# Editing a minibinder against a zinc ribbon domain-containing protein

A helix rich in alanine and lysine is an awkward surface to bind. Alanine offers only a methyl group to pack against, while lysine is flexible and carries a charge that is costly to bury. The zinc ribbon domain-containing protein of a Clostridiales bacterium poses this problem near its N-terminus.

Target sequence: MKLWDDVTKAASDAASKAAKKTSELTASAKLRYKLHTEQTRLSVIYEKIGRLYYDSIKSGIDNTAKIAELTAEVEAVNAEIARCTAKLAEMKRKRVCPACNAEIDKDSVFCPRCGTKQPTSTESKE

Starting minibinder, with 94 residues and three helices: SQSQIPPLIADFQDRANALVDDLPELSADEFQARISQLESDFRSIMRLTEEGFEEMPPEMAAKKAEAEKAVQAFKDAAEKQRFLIKQTFEDLQN

This is the structural model for those sequences.
Amino acid sequence: MKLWDDVTKAASDAASKAAKKTSELTASAKLRYKLHTEQTRLSVIYEKIGRLYYDSIKSGIDNTAKIAELTAEVEAVNAEIARCTAKLAEMKRKRVCPACNAEIDKDSVFCPRCGTKQPTSTESKE
Amino acid sequence: SQSQIPPLIADFQDRANALVDDLPELSADEFQARISQLESDFRSIMRLTEEGFEEMPPEMAAKKAEAEKAVQAFKDAAEKQRFLIKQTFEDLQN
Repeated sequence: MKLWDDVTKAASDAASKAAKKTSELTASAKLRYKLHTEQTRLSVIYEKIGRLYYDSIKSGIDNTAKIAELTAEVEAVNAEIARCTAKLAEMKRKRVCPACNAEIDKDSVFCPRCGTKQPTSTESKE
Repeated sequence: SQSQIPPLIADFQDRANALVDDLPELSADEFQARISQLESDFRSIMRLTEEGFEEMPPEMAAKKAEAEKAVQAFKDAAEKQRFLIKQTFEDLQN
């Protein structure tokens, strides 16, 4: 009797979780799409900078102004990547390791990927 | 054995909740594999519970039917959420 009630509760709770999380799940999906798009854009910008630098070496053309514009664009794209990554971690109740950008448990003392000691909110504020 | 059932229920609960959390990341094949694993967990619980009886008492049969409905409702809810996530991706690509 109790065992079947436990199964029913487990399935019902999971169904309710799924139904209640539509907005959160779609928001997560939108952020993951945005993150992917920005990462792809970053790769394209880096390729452009590399081509402009190579051309400047081979042909003597001064591409300093064009590279500066693209570098400013890189900063904007990196800021957006950081924003999306932080928001996704917040939605999962995780944190991002400042050394290697791995997703880790909010309460971790050390990053399991790179071993870096994580700041605590108390230590960080003090 | 009946002693195996509580761990199987805990595993079912954990996997069902994890499936919901992972939905934005799952491919079609991964989603179906997760659903199939949950069905296997549930069938194992059914088999072990039924081994304790030659004929299931009416009250227990009613509780089993209630559990079956709840598992199907979860599968339907998960499929609905997966469909909505897929539509979100398609809308963003246009």

None of these binders has been made or assayed, and all structures and outcomes are computed. Each mutant is built from and compared with the baseline, the best design so far. Residues belong to the binder unless marked as the target's.

## Mutant 1: V to S at position 71, F to K at position 74

In helix 3, V71 grazes target V7 and A11, while F74 lies against target A14 and A15. With both replaced, predicted affinity is much lower, and the starting design remains the baseline.

The mutant cannot be placed reliably on the target. Polar side chains probably cover this nonpolar patch poorly, though the two edits cannot be judged separately.

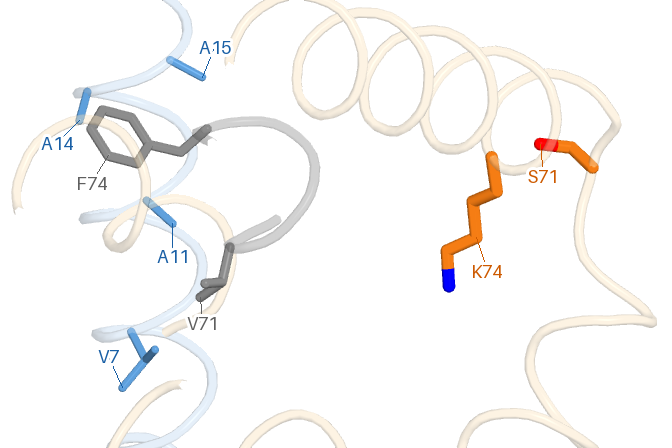
V to S at position 71 and F to K at position 74 on the earlier pose, with old side chains gray, new ones orange, and target V7, A11, A14 and A15 blue. In every panel, a dashed line is a polar contact in that particular model; a bond that most other predictions lack is treated as absent in the text.

## Mutant 2: Q to K at position 87

Q87, late in helix 3, makes no lasting contact with the target. The mutant is predicted to bind more tightly and becomes the baseline. K87 has no regular partner either, so the contacts do not explain the gain.

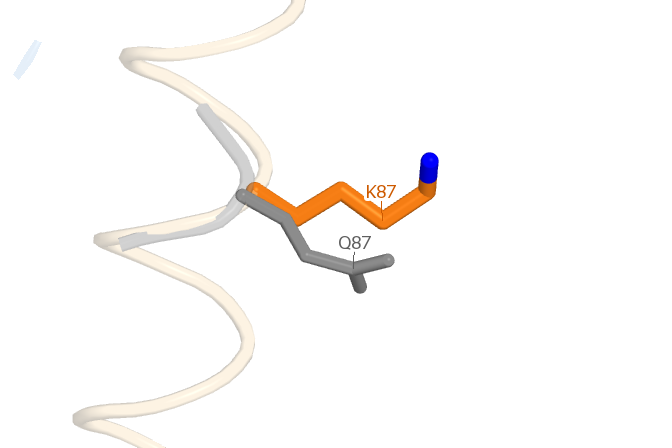
Q to K at position 87, with no target residue near enough to show.

## Mutant 3: S to A at position 3, Q to M at position 4

S3 and Q4 sit at the start of helix 1 without engaging the target. Predicted affinity is essentially unchanged, and the edits are dropped. A3 and M4 likewise find nothing to rest against.

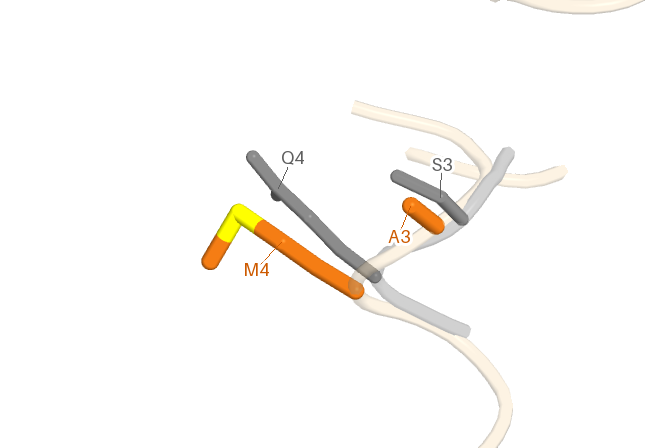
S to A at position 3 and Q to M at position 4, with no target residue nearby.

## Mutant 4: L to T at position 23, M to I at position 60, K to E at position 64, A to T at position 67

L23 in helix 1 brushes target L25. Loop residue M60 touches target M1 and joins K64 and A67 of helix 3 around target W4. This combination is predicted to bind far more weakly and is discarded.

No dependable binding arrangement emerges. Disturbed packing around the target's tryptophan is a plausible cause, but no single edit can be blamed.

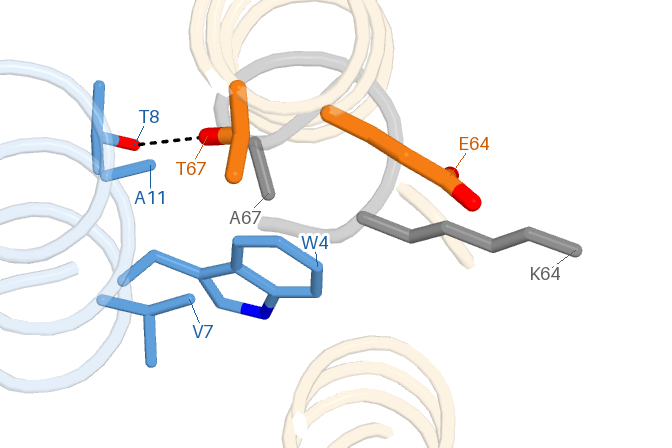
A to T at position 67 and K to E at position 64, with target W4, V7, T8 and A11.

## Mutant 5: P to K at position 24

P24, near the end of helix 1, nestles against target L25, S28 and A29. Predicted affinity is much lower with lysine, so the baseline keeps proline.

K24 holds no contact. K80 and F83 reach target Y33, but the salt bridges from D21 to target K21 and from E25 to target R32 disappear. This baseline's pose seems to depend on the compact proline ring.

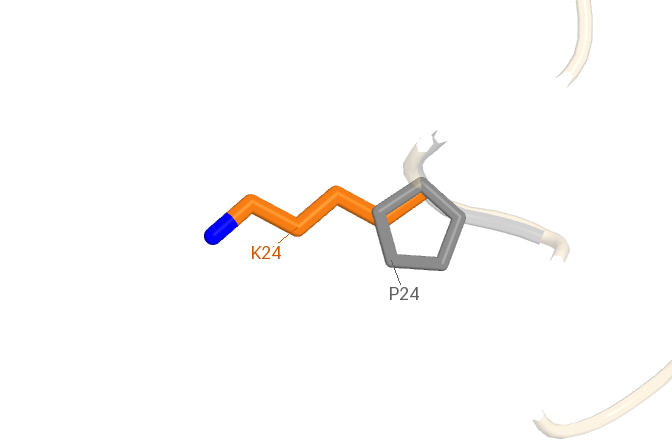
P to K at position 24, with the old binder overlaid on the new pose and no target residue nearby.

## Mutant 6: Q to W at position 13, V to F at position 20

Along helix 1, Q13 meets target A10, and V20 meets target K17 and A18. The aromatic pair is predicted to bind much more weakly and is not kept.

W13 now lies on target K17 and A18, and F20 on target K21 and L25, while I5 and I9 let go of target L3. One or both rings may be too bulky for closely paired helices.

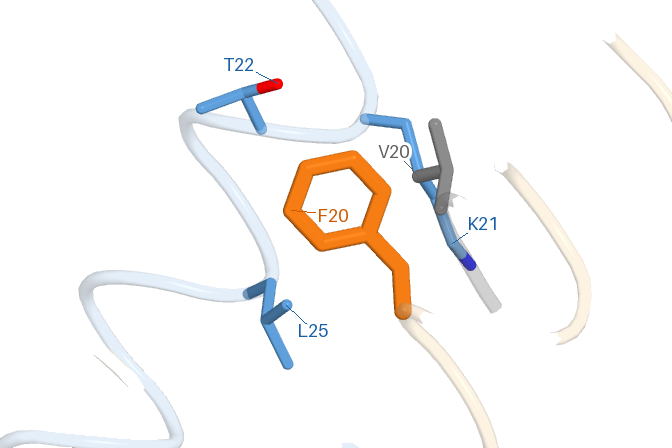
V to F at position 20 in the new pose, with target K21, T22 and L25.

## Mutant 7: E to S at position 25, T to L at position 49, A to V at position 67, R to M at position 82

E25 in helix 1 forms a salt bridge with target R32. T49 in helix 2 and A67 in helix 3 both touch target W4, whereas R82 in helix 3 has no target partner. Predicted affinity is higher, and all four edits enter the baseline.

V67 rests on target W4, L49 skims target W4 and V7, and S25 and M82 stay clear. The binder also shifts, with I5 moving from target L3 to V7 and P6 picking up target L3 and D6. More hydrocarbon near the tryptophan may help, although the credit belongs to the set.

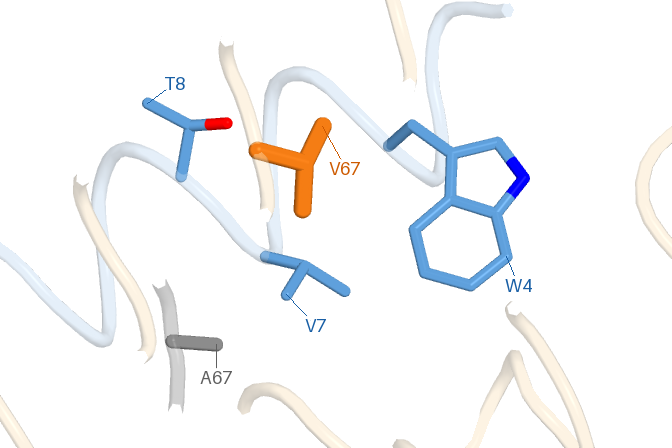
A to V at position 67 in the new pose, with target W4, V7 and T8.

## Mutant 8: L to R at position 49

L49 makes only glancing contact with target W4 and V7. With arginine there, the design is predicted to bind more weakly, so leucine stays.

R49 presses against target L3 and W4, and I5 and I9 slip back to target L3. A long, charged side chain probably suits this nonpolar corner poorly, even though it touches the target more closely.

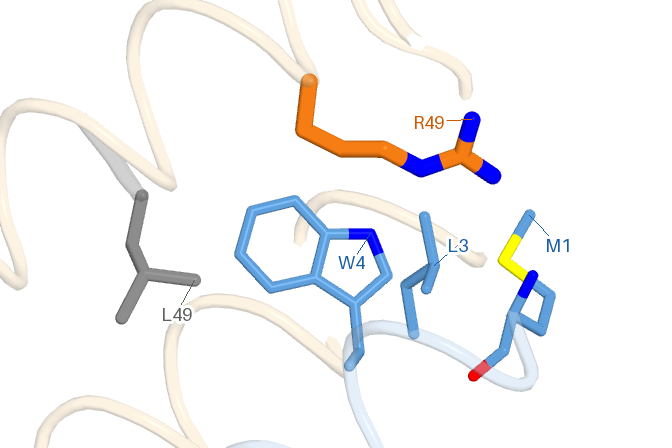
L to R at position 49 in the new pose, with target M1, L3 and W4.

## Mutant 9: A to D at position 28

A28 in helix 2 lies outside the interface. Predicted affinity holds level, and the baseline stands. D28 is also out of contact, and P6 releases target L3 at no evident cost.

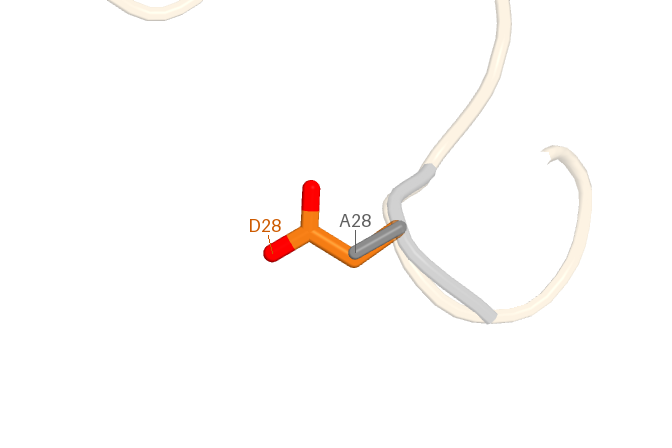
A to D at position 28, with no target residue in range.

## Mutant 10: N to H at position 17, V to A at position 20, A to M at position 70, L to E at position 84

In helix 1, N17 touches target K21, and V20 touches target K21 and L25. In helix 3, A70 meets target T8, while L84 spans target T22, L25, A29, K30 and Y33. The mutant is predicted to bind about as tightly as the baseline and is set aside.

H17 and A20 touch target K21, E84 retains only target L25, and D14 loses its salt bridge to target K17. M70, however, stretches across target T8, A11 and S12, so gains and losses may cancel.

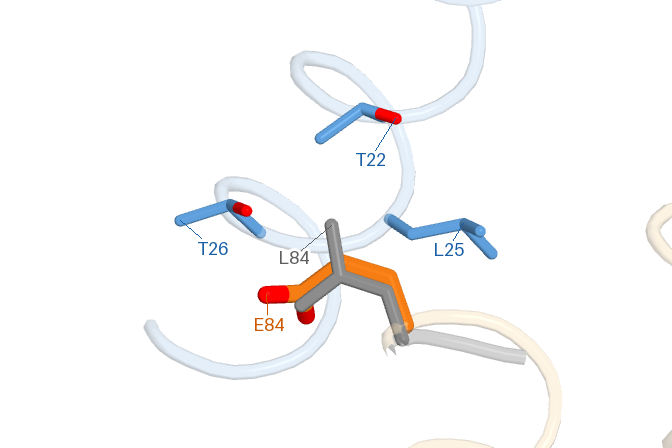
L to E at position 84 in the new pose, with target T22, L25 and T26.

## Mutant 11: F to Y at position 53

F53 in helix 2 leans on target W4. Predicted affinity scarcely moves, and phenylalanine is retained. Y53 makes the same contact, suggesting that the ring does the packing and the hydroxyl adds little.

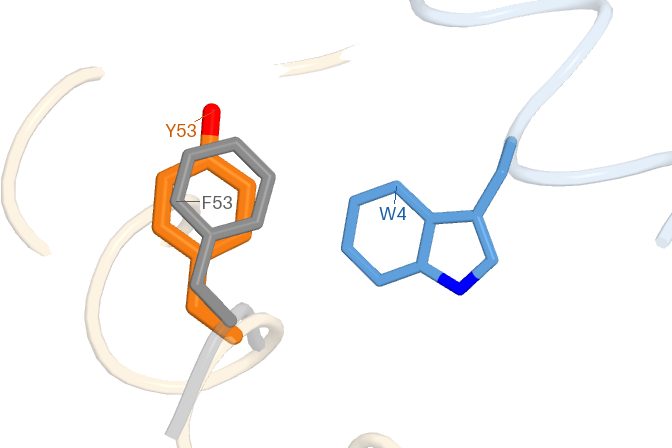
F to Y at position 53, beside target W4.

## Mutant 12: S to A at position 3, A to E at position 62

S3 lightly touches target L3, while A62 in helix 3 is free of the target. No clear change in affinity is predicted, and neither edit is adopted. A3 and E62 are just as peripheral, which probably explains the tolerance.

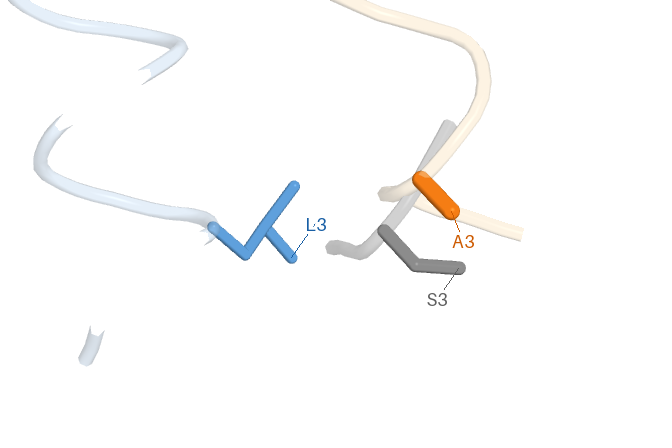
S to A at position 3, beside target L3.

## Mutant 13: P to K at position 7, A to D at position 28

Neither P7 in helix 1 nor A28 in helix 2 has a stable target contact. Predicted affinity is similar, leaving the baseline in place. K7 and D28 remain unengaged, and a new contact between D91 and target T26 brings no apparent benefit.

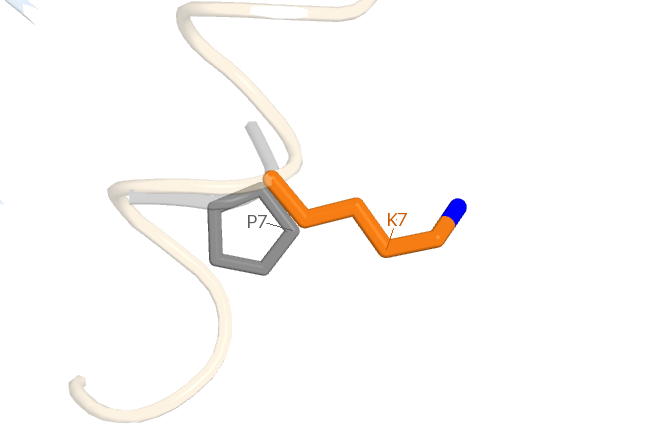
P to K at position 7, with no target residue close by.

## Mutant 14: Q to H at position 13

In the current pose, Q13 lies along target A14, K17 and A18. Predicted affinity is lower with histidine, so glutamine stays.

H13 keeps target A14 and K17 but loses A18, and the neighbouring D14 no longer pairs with target K17. As the tryptophan of mutant 6 also suggests, a rigid ring may fit here less well than a slender, flexible amide.

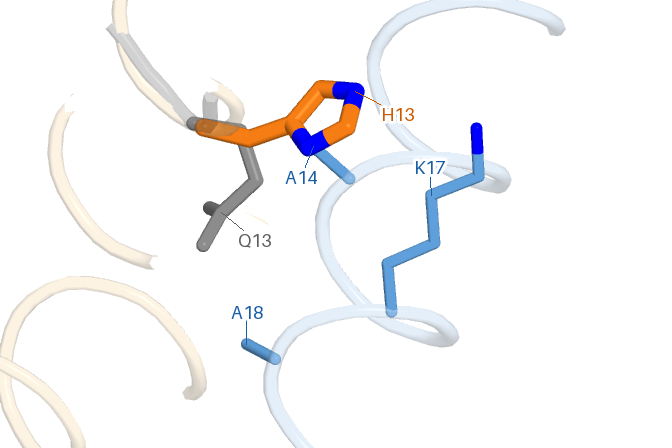
Q to H at position 13, with target A14, K17 and A18.

## Mutant 15: P to K at position 7

Here P7, which has no target partner, is replaced alone. Predicted binding is comparable, and the edit is not carried forward. K7 stays off the interface, as in mutant 13.

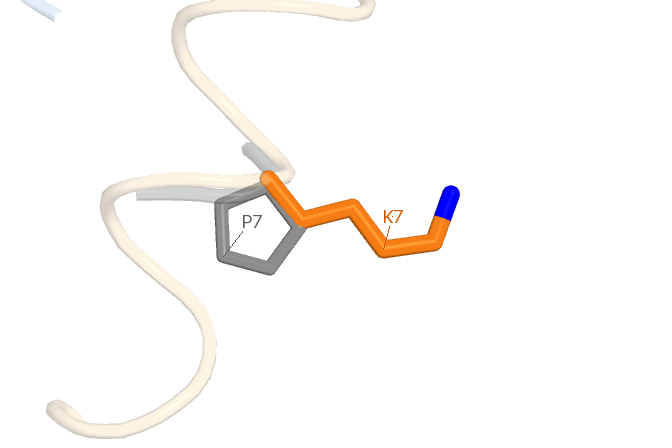
P to K at position 7, with no target residue near enough to draw.

## Mutant 16: A to E at position 62, N to Q at position 94

A62 and the C-terminal N94 both lack persistent target contacts. The baseline is kept, since predicted affinity is about the same. E62 and Q94 also miss the target and presumably face solvent.

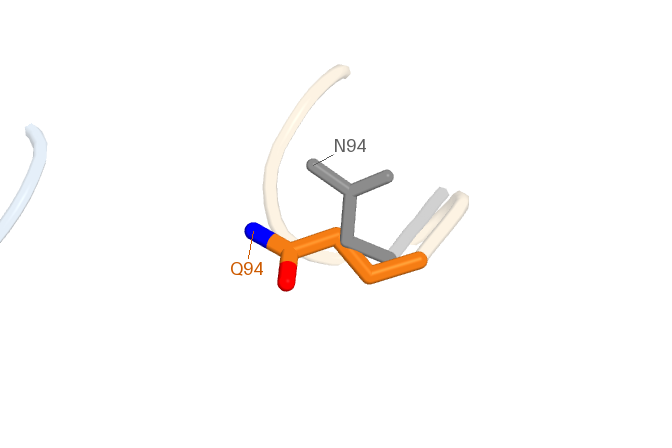
N to Q at position 94, with no target residue in the vicinity.

## Mutant 17: K to D at position 87

K87 now sits against target A29 and R32, with a backbone hydrogen bond to the latter. Reversing the charge leaves predicted affinity much as it is, and lysine remains.

D87 keeps both partners and forms a salt bridge with target R32, while V20 loses target L25. The ion pair may be offset by that loss or by the cost of shedding water.

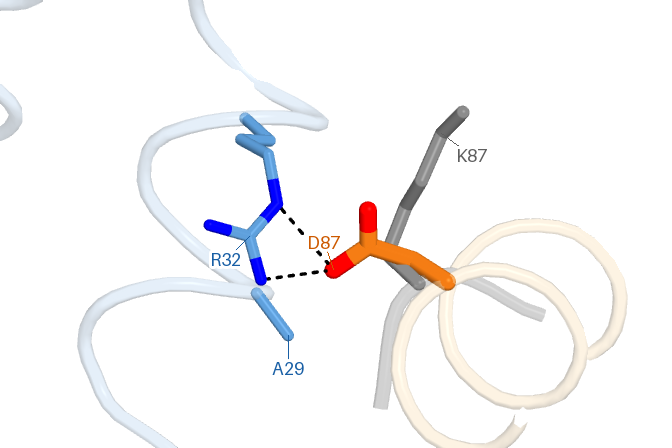
K to D at position 87, with target A29 and R32.

## Mutant 18: S to A at position 3, P to K at position 24

S3 grazes target L3, and P24 has no lasting contact in the current pose. The mutant is predicted to bind more tightly and becomes the baseline.

A3 still only grazes target L3 and K24 has no partner, but T88 gains a hydrogen bond to the backbone of target T26, which may contribute. The neutral results with A3 in mutants 3 and 12 point toward K24 without isolating it. Unlike in mutant 5, removing the proline sacrifices no target packing, which probably explains why it is now tolerated.

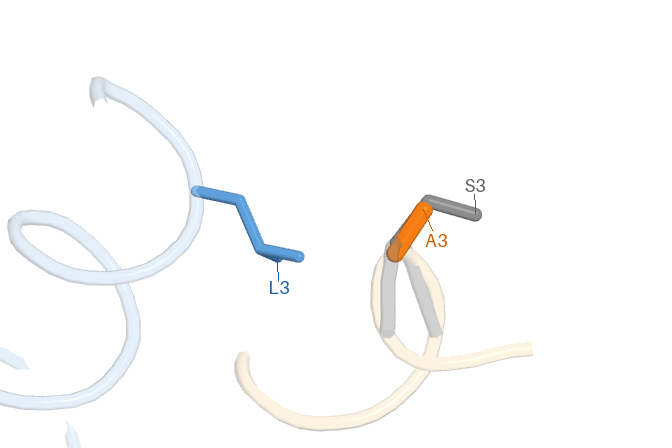
S to A at position 3, next to target L3.

## What the target wants from a binder

Mutant 18 is the best design overall, with predicted affinity far higher than at the start. It carries the new residues A3, K24, S25, L49, V67, M82 and K87.

Final sequence: SQAQIPPLIADFQDRANALVDDLKSLSADEFQARISQLESDFRSIMRLLEEGFEEMPPEMAAKKAEVEKAVQAFKDAAEKQMFLIKKTFEDLQN

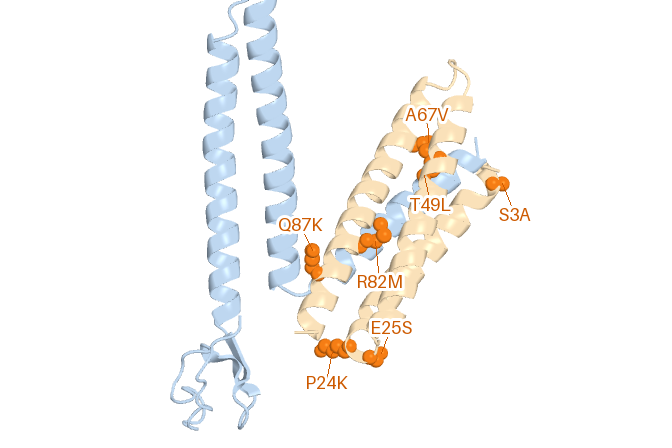
The final complex, with the target pale blue, the binder pale orange and side chains that differ from the start as orange spheres.

The predictions favor nonpolar cover along the target helix. F53, M56 and V67 surround target W4, with tyrosine equally acceptable at position 53 and leucine preferred to arginine at 49. F74 and A77 cover target A11, A14 and A15, while the flexible Q13 lies beside target A14 and A18. Farther along, V20 and L84 meet target L25, though both can change within a larger set of edits, and F83 meets target Y33 and H36.

Polar partners complete the modelled interface. The acidic D14 and D21 pair with target K17 and K21, E90 and D91 pair with target R32, and T88 hydrogen-bonds to target T26. Another acid at position 87 adds no predicted affinity.

The predictions disfavor rings at position 13 and sets of edits that put polar groups against the target's alanine patch or disturb the packing around its tryptophan. They favor keeping proline at position 24 while it rests on the target, so an edit is worth reassessing whenever the pose moves.